# Fitting a nanobody to a helix and loop on flavodoxin

The surface this nanobody covers, on a flavodoxin from Micrococcales, consists mainly of a helix rich in nonpolar side chains and a neighboring loop, with charged residues nearby.

Target sequence: MRVLVTVSSRHGGTAEIGRTVAQVLRDAGHEVTETDPDEVGGLEGVDAVVLGSSVYVGRLAAALRELVDRQAGRLAALPVWLFWSGPVGNPPLPAEEPDDVRAVARRVGAREVKCFPGRLQREELGLAERALVAMIEAEQGDFRDFADVEEWAAGIARDLSRPFRVSRG

Starting nanobody: QVQLVESGGGLVQAGGSLRLSCAASGYTSSIAAIGWYRQAPGKERELVAGIIFSLDKIYYADSVKGRFTISRDNAKNTVYLQMNSLKPEDTAVYYCAAILLDDPDYLYWGQGTQVTVSS

Computed backbone of the complex, before any changes:
Amino acid sequence: MRVLVTVSSRHGGTAEIGRTVAQVLRDAGHEVTETDPDEVGGLEGVDAVVLGSSVYVGRLAAALRELVDRQAGRLAALPVWLFWSGPVGNPPLPAEEPDDVRAVARRVGAREVKCFPGRLQREELGLAERALVAMIEAEQGDFRDFADVEEWAAGIARDLSRPFRVSRG
Amino acid sequence: QVQLVESGGGLVQAGGSLRLSCAASGYTSSIAAIGWYRQAPGKERELVAGIIFSLDKIYYADSVKGRFTISRDNAKNTVYLQMNSLKPEDTAVYYCAAILLDDPDYLYWGQGTQVTVSS
């Protein structure tokens, strides 16, 4: 199947998750295009979509929210998976799914919403981000679990390979 | 556009108390977090207390924990910093800063209010 993987990332950690998802789908025999959300012109010829975003202060990245706003009808007519990355530390924070993620998932009829822990590198942060990190007392580190990412992506690949699928609700 | 105005600073003797206010106006529905910072002469501006609205999270620096209390009044779009048991080393210009949901890399600062603690 032809799959669009589109991921918005602040510091590259979420983008690496997106590249891993895309590679698992390609290894399963799907044709995958990776495009930044603000460069997605349309969904012509796309059979499925994986949306991904870092989450900052409970919000999906603006570029991803804008893509959803302009393509909501087309996305709702396709199989869509959504992942978000933001929690860091032990235990990862924030613990709850942001309202923004829930709203997008409903609007596009996401088949699944997945949270992946992220990466925090203090030297990459701007002033506002450092303020928030200080307030949540987050520790630096790479908390990502790429085995979990690969397992999730393999599940998508299997779902897309099912023959004679009926998508009527 | 968001505007922040601090008030409540002044001169107080050691052991005394002050209550700072940070009144927000403009498009305040976008504010995700408010932090209180202070800057003593010749020093860098430091975060002393903060509140993240989307997470219901309150933070205090170790130097003020147990003495300062941050709170908010949503009806007035105002965040307060109650400062008790003040010490001469708390002397600084105190600033509030806002992080907006749609501009998370940028802090919006108030003008500052002077706090002076005499020994």

The target's helix runs through L127 to I136, and the loop through Y56 to A61. Numbering is sequential along each chain, rather than following an antibody scheme. All mutations are in the binder, whose three binding loops are called CDRs. Nothing here is measured: structures and effects on binding alike are computed.

## 1. L55R/I99T

Problem: What happens with arginine at 55 in CDR2 and threonine at 99 in CDR3?

Solution: The predicted loss is large, and the start remains the working design. There, I99 rests on target A128 and L132, while L55 only grazes I136. Threonine may cover that nonpolar patch poorly, but the mutant cannot be placed reliably, and either mutation could be responsible.

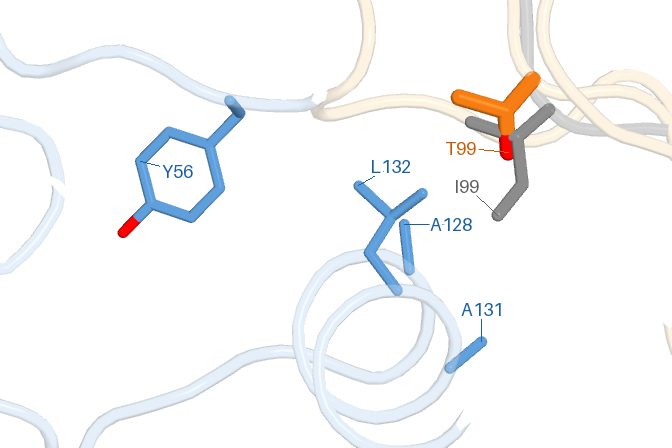
I99T near target Y56, A128, A131 and L132, with the old side chain gray, the new one orange and target residues blue. Only one of the repeated predictions is pictured each time, with dashes for its possible hydrogen bonds; the text counts only contacts that most of the models share.

## 2. G50S/Y59E

Problem: How does CDR2 respond to serine at 50 and glutamate at 59?

Solution: A large predicted loss follows, with no dependable bound structure. Binder Y59 had lain against target M135 and E137, and G50 had brushed M135. Glutamate might repel E137, while serine might crowd the methionine.

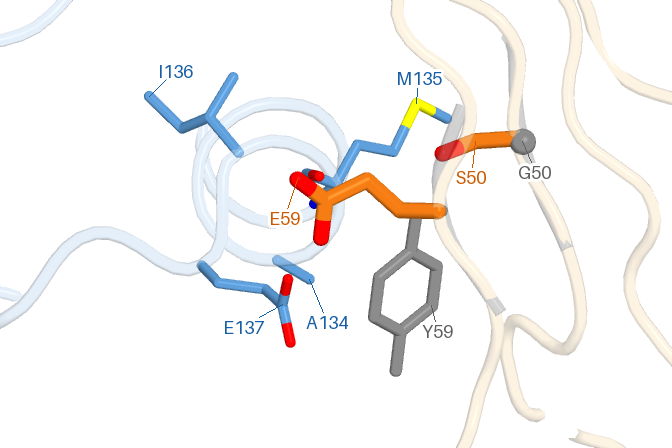
Y59E and G50S, overlaid on the earlier design's pose, beside target A134, M135, I136 and E137.

## 3. G50S/L101M

Problem: What if G50S comes with methionine at 101 in CDR3?

Solution: This too is a large predicted loss. In the working design, L101 touches target V57 and R59; where methionine would sit is uncertain. Suspicion falls on the recurring G50S, though it is not isolated.

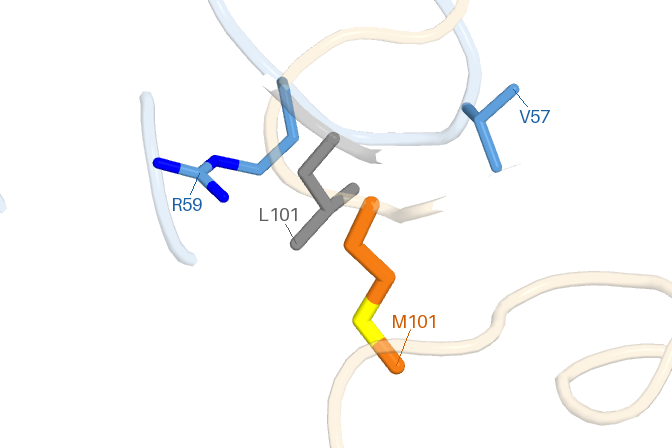
L101M beside target V57 and R59.

## 4. D102E/Y106S

Problem: What do a longer acid at 102 and a smaller residue at 106 do in CDR3?

Solution: They bring a predicted gain, and both enter the working design. D102 had no consistent partner, whereas E102 forms a salt bridge with target R65, plausibly thanks to its extra reach. Position 106 skims target A128 before and after.

Nearby, binder P104 trades a hydrogen bond to target Y56 for backbone hydrogen bonds with A128 and E129, so a resettled loop may contribute too.

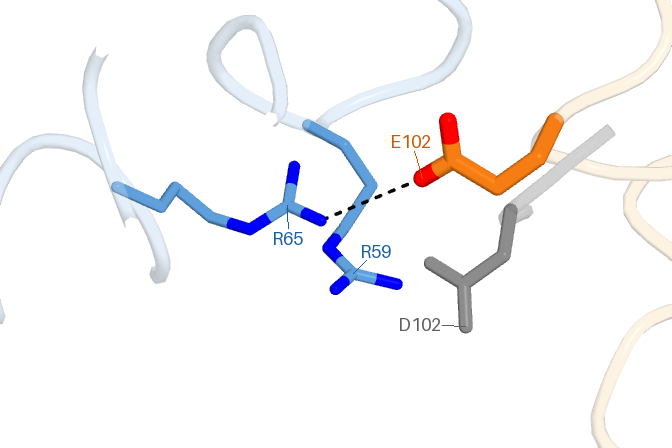
D102E with target R59 and R65.

## 5. I99V/D103L

Problem: How does CDR3 fare with valine at 99 and leucine at 103?

Solution: The pair gives a large predicted loss. V99 still meets target A128 and L132 but no longer reaches A131. L103, like the aspartate before it, makes little contact, so its greasy side chain probably finds little to bury against. Binder P104 also loses its backbone hydrogen bond with target E129.

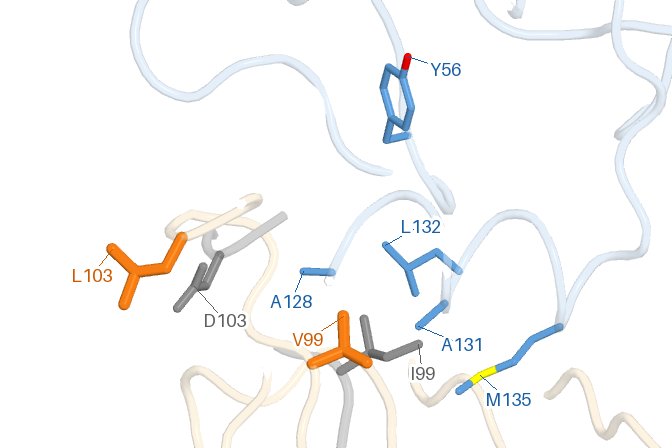
I99V and D103L among target Y56, A128, A131, L132 and M135.

## 6. Y59W/L101F

Problem: What comes of tryptophan at 59 in CDR2 and phenylalanine at 101 in CDR3?

Solution: The result is a predicted gain, and both are carried forward. W59 keeps tyrosine's contacts with target M135 and E137, extends onto A134 and hydrogen-bonds to its backbone. F101 settles against target V57 and R59, which leucine only brushed in the working design. Binder E102 adds a salt bridge to R59. The broad rings seem to cover these surfaces better, although their contributions cannot be separated.

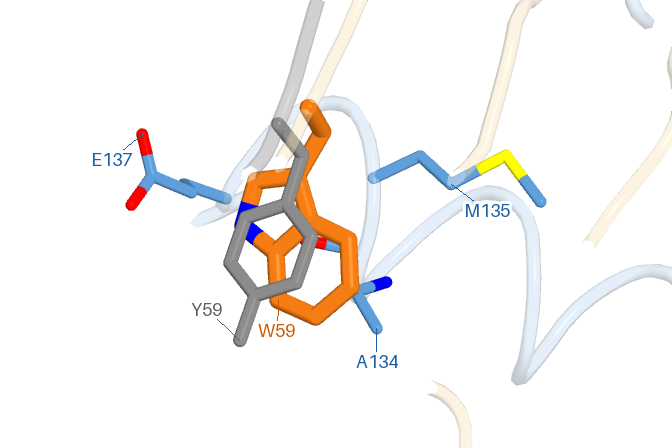
Y59W beside target A134, M135 and E137.

## 7. K57I/L107W

Problem: What is the effect of isoleucine at 57 in CDR2 with tryptophan at 107 in CDR3?

Solution: It is a large predicted loss. Binder K57 had leaned on target I136, and L107 on L127 and A128. Tryptophan may be too bulky for that end of the helix, but without a trustworthy complex the cause stays open.

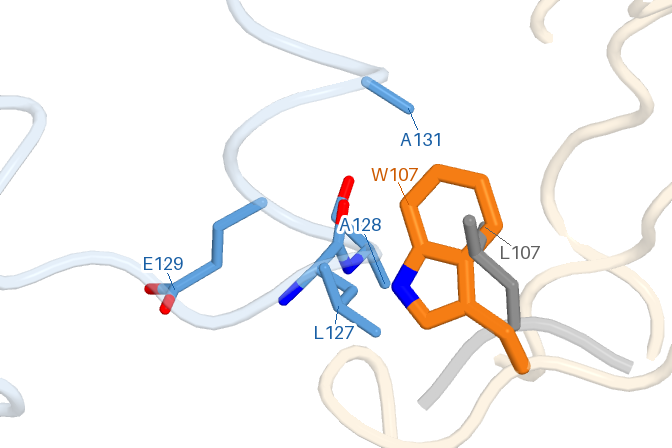
L107W, overlaid on the earlier design's pose, near target L127, A128, E129 and A131.

## 8. G50R/I99Y

Problem: How do larger residues behave at 50 in CDR2 and 99 in CDR3?

Solution: They produce a large predicted loss and leave the binding arrangement unresolved. G50 had sat close to target M135, and I99 against A128 and L132. Extra bulk at either site could hold the helix away.

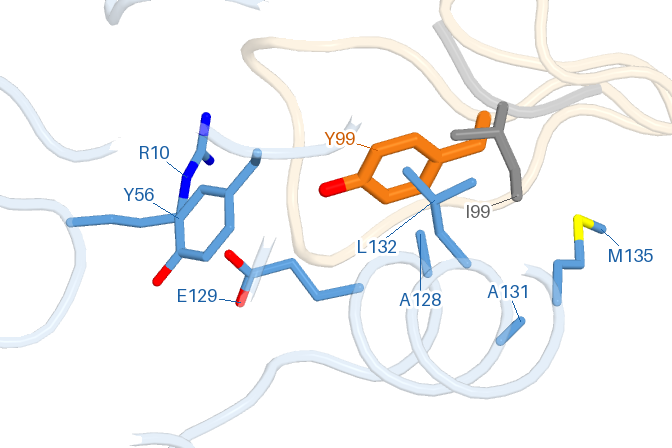
I99Y with target residues including A128, A131, L132 and M135.

## 9. I52V/I99T

Problem: What if the isoleucines at 52 in CDR2 and 99 in CDR3 both shrink?

Solution: The design shows a predicted loss. V52 keeps target M135 but lets go of L132, while T99 keeps L132 but gives up A128. CDR3 also loses backbone hydrogen bonds to target L127 and A128. A new salt bridge from binder K57 to target E137 apparently cannot offset the looser fit.

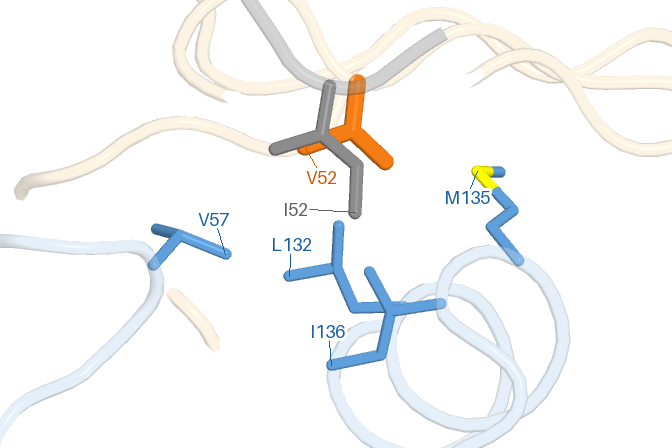
I52V among target V57, L132, M135 and I136.

## 10. I34N/G50S

Problem: Where does asparagine at 34 in CDR1 lead when paired with G50S?

Solution: It leads to a large predicted loss, with no reliable placement on the target. Both original residues only graze target M135, so the contacts explain little. Every design that replaces G50 has fared badly, hinting that this spot has little room for a side chain.

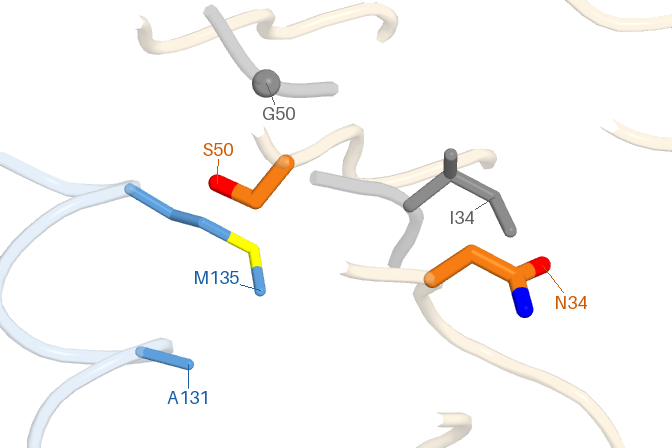
G50S and I34N near target A131 and M135.

## 11. I52W

Problem: What does tryptophan alone do at 52 in CDR2?

Solution: This single mutation causes a large predicted loss. Isoleucine had nestled against target L132 and M135, and no convincing complex emerges with tryptophan. Taken with valine's reduced contact in design 9, this suggests a site with a narrow size preference.

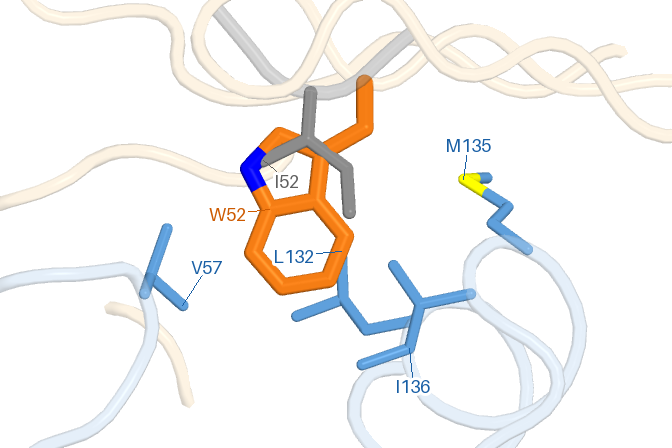
I52W with target V57, L132, M135 and I136.

## 12. G35Y/S54F

Problem: How do aromatic rings fare at 35 in CDR1 and 54 in CDR2?

Solution: A loss is predicted. Y35 gains contact with target A131 and M135, and F54 lies on V57 and G58, but serine's hydrogen bond to the V57 backbone disappears. Binder L47 also loses target M135, and I99 loses L132. The rings appear to win their contacts at the expense of existing ones.

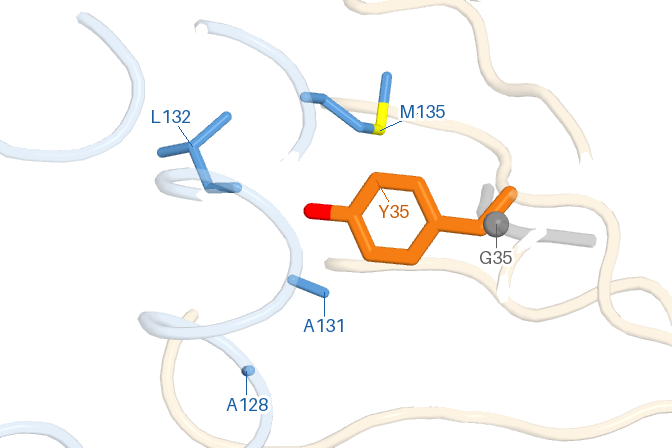
G35Y near target A128, A131, L132 and M135.

## 13. F101E

Problem: What happens when glutamate replaces the ring at 101 in CDR3?

Solution: The predicted loss is large. E101 forms a salt bridge with target R59, but the ring's packing against V57 and R59 is gone, as are binder E102's bridges to R59 and R65. Even beside an arginine, nonpolar coverage seems to matter more here than opposite charge.

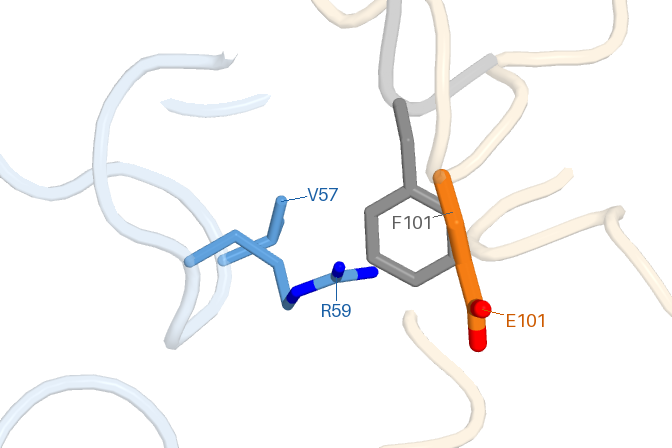
F101E beside target V57 and R59.

## 14. D103K/L107Y

Problem: How does CDR3 take lysine at 103 and tyrosine at 107?

Solution: Together they incur a large predicted loss. Y107 meets target L127 and A128 as leucine did, and K103 finds no lasting partner. Farther off, binder W59 loses its hydrogen bond to target A134 and its contact with E137, and E102 loses R59. The cost may therefore be indirect.

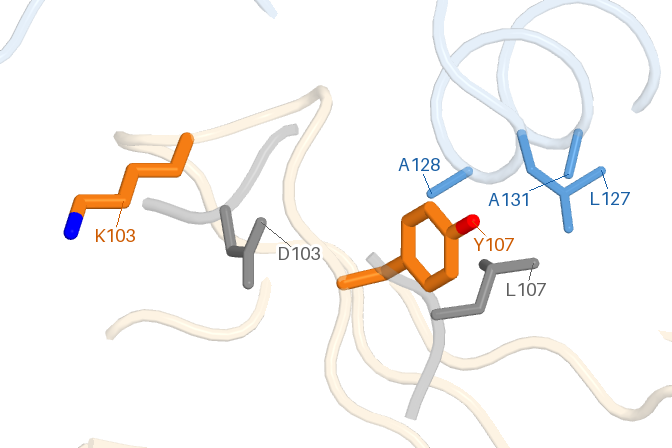
L107Y and D103K with target L127, A128 and A131.

## 15. S54T

Problem: What difference does threonine's extra methyl group make at 54 in CDR2?

Solution: Predicted binding is essentially unchanged, and the working design keeps serine. Both residues hydrogen-bond to the backbone of target V57, suggesting that either small hydroxyl side chain serves. Binder E102 loses its bridge to target R59 at little apparent cost.

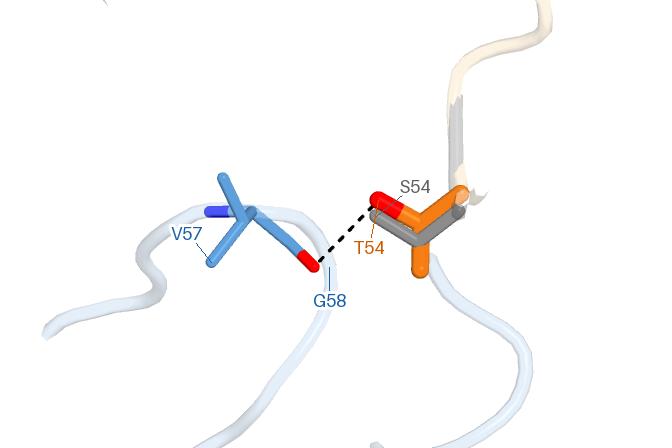
S54T beside target V57 and G58.

## 16. P104W

Problem: What follows from exchanging proline for tryptophan at 104 in CDR3?

Solution: The mutation yields a predicted gain and joins the working design. W104 retains the contacts with target R10, Y56 and E129 and the backbone hydrogen bonds with A128 and E129, while also reaching L132. That added nonpolar coverage is a likely reason.

Elsewhere, binder I52 and L55 gain target V57 as A32 loses it. E102 gains a hydrogen bond to the target's A62 backbone and drops R59, and D105 loses its backbone bond with target L127.

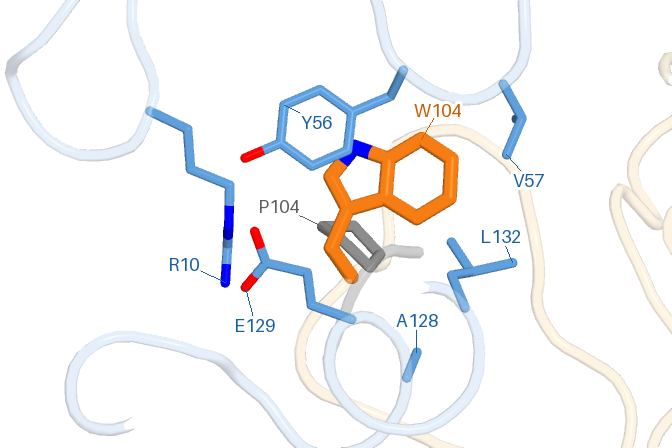
P104W among target R10, Y56, V57, A128, E129 and L132.

## What this target wants from a binder

Design 16 is the best overall. It carries Y59W/L101F/D102E/P104W/Y106S and shows a large predicted gain over the start, with a confidently modelled interface.

Final nanobody: QVQLVESGGGLVQAGGSLRLSCAASGYTSSIAAIGWYRQAPGKERELVAGIIFSLDKIWYADSVKGRFTISRDNAKNTVYLQMNSLKPEDTAVYYCAAILFEDWDSLYWGQGTQVTVSS

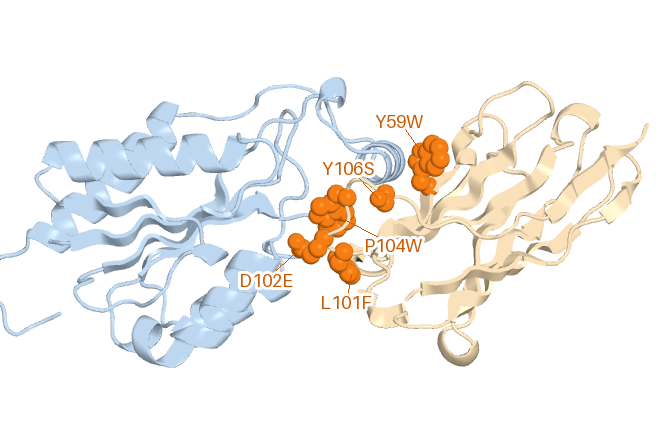
The final complex, with the target pale blue, the binder pale orange and side chains that differ from the start as orange spheres.

The predictions favor closely fitted nonpolar residues along the target's helix: binder I52, I99, L107 and framework L47. They favor aromatic rings at particular sites, with W59 over target A134 and M135, F101 against V57 and R59, and W104 spanning Y56 and L132.

Polar contacts complete the modelled interface. A small hydroxyl residue at binder 54 meets the target's V57 backbone, acids at 102 and 105 pair with target R65 and R10, and the backbone at 104 bonds to the start of the helix.

The predictions disfavor tryptophan at 52 and glutamate at 101. On the weaker evidence of paired mutations, they also favor keeping G50 and I99, and avoiding large rings at 35, 54 and 107.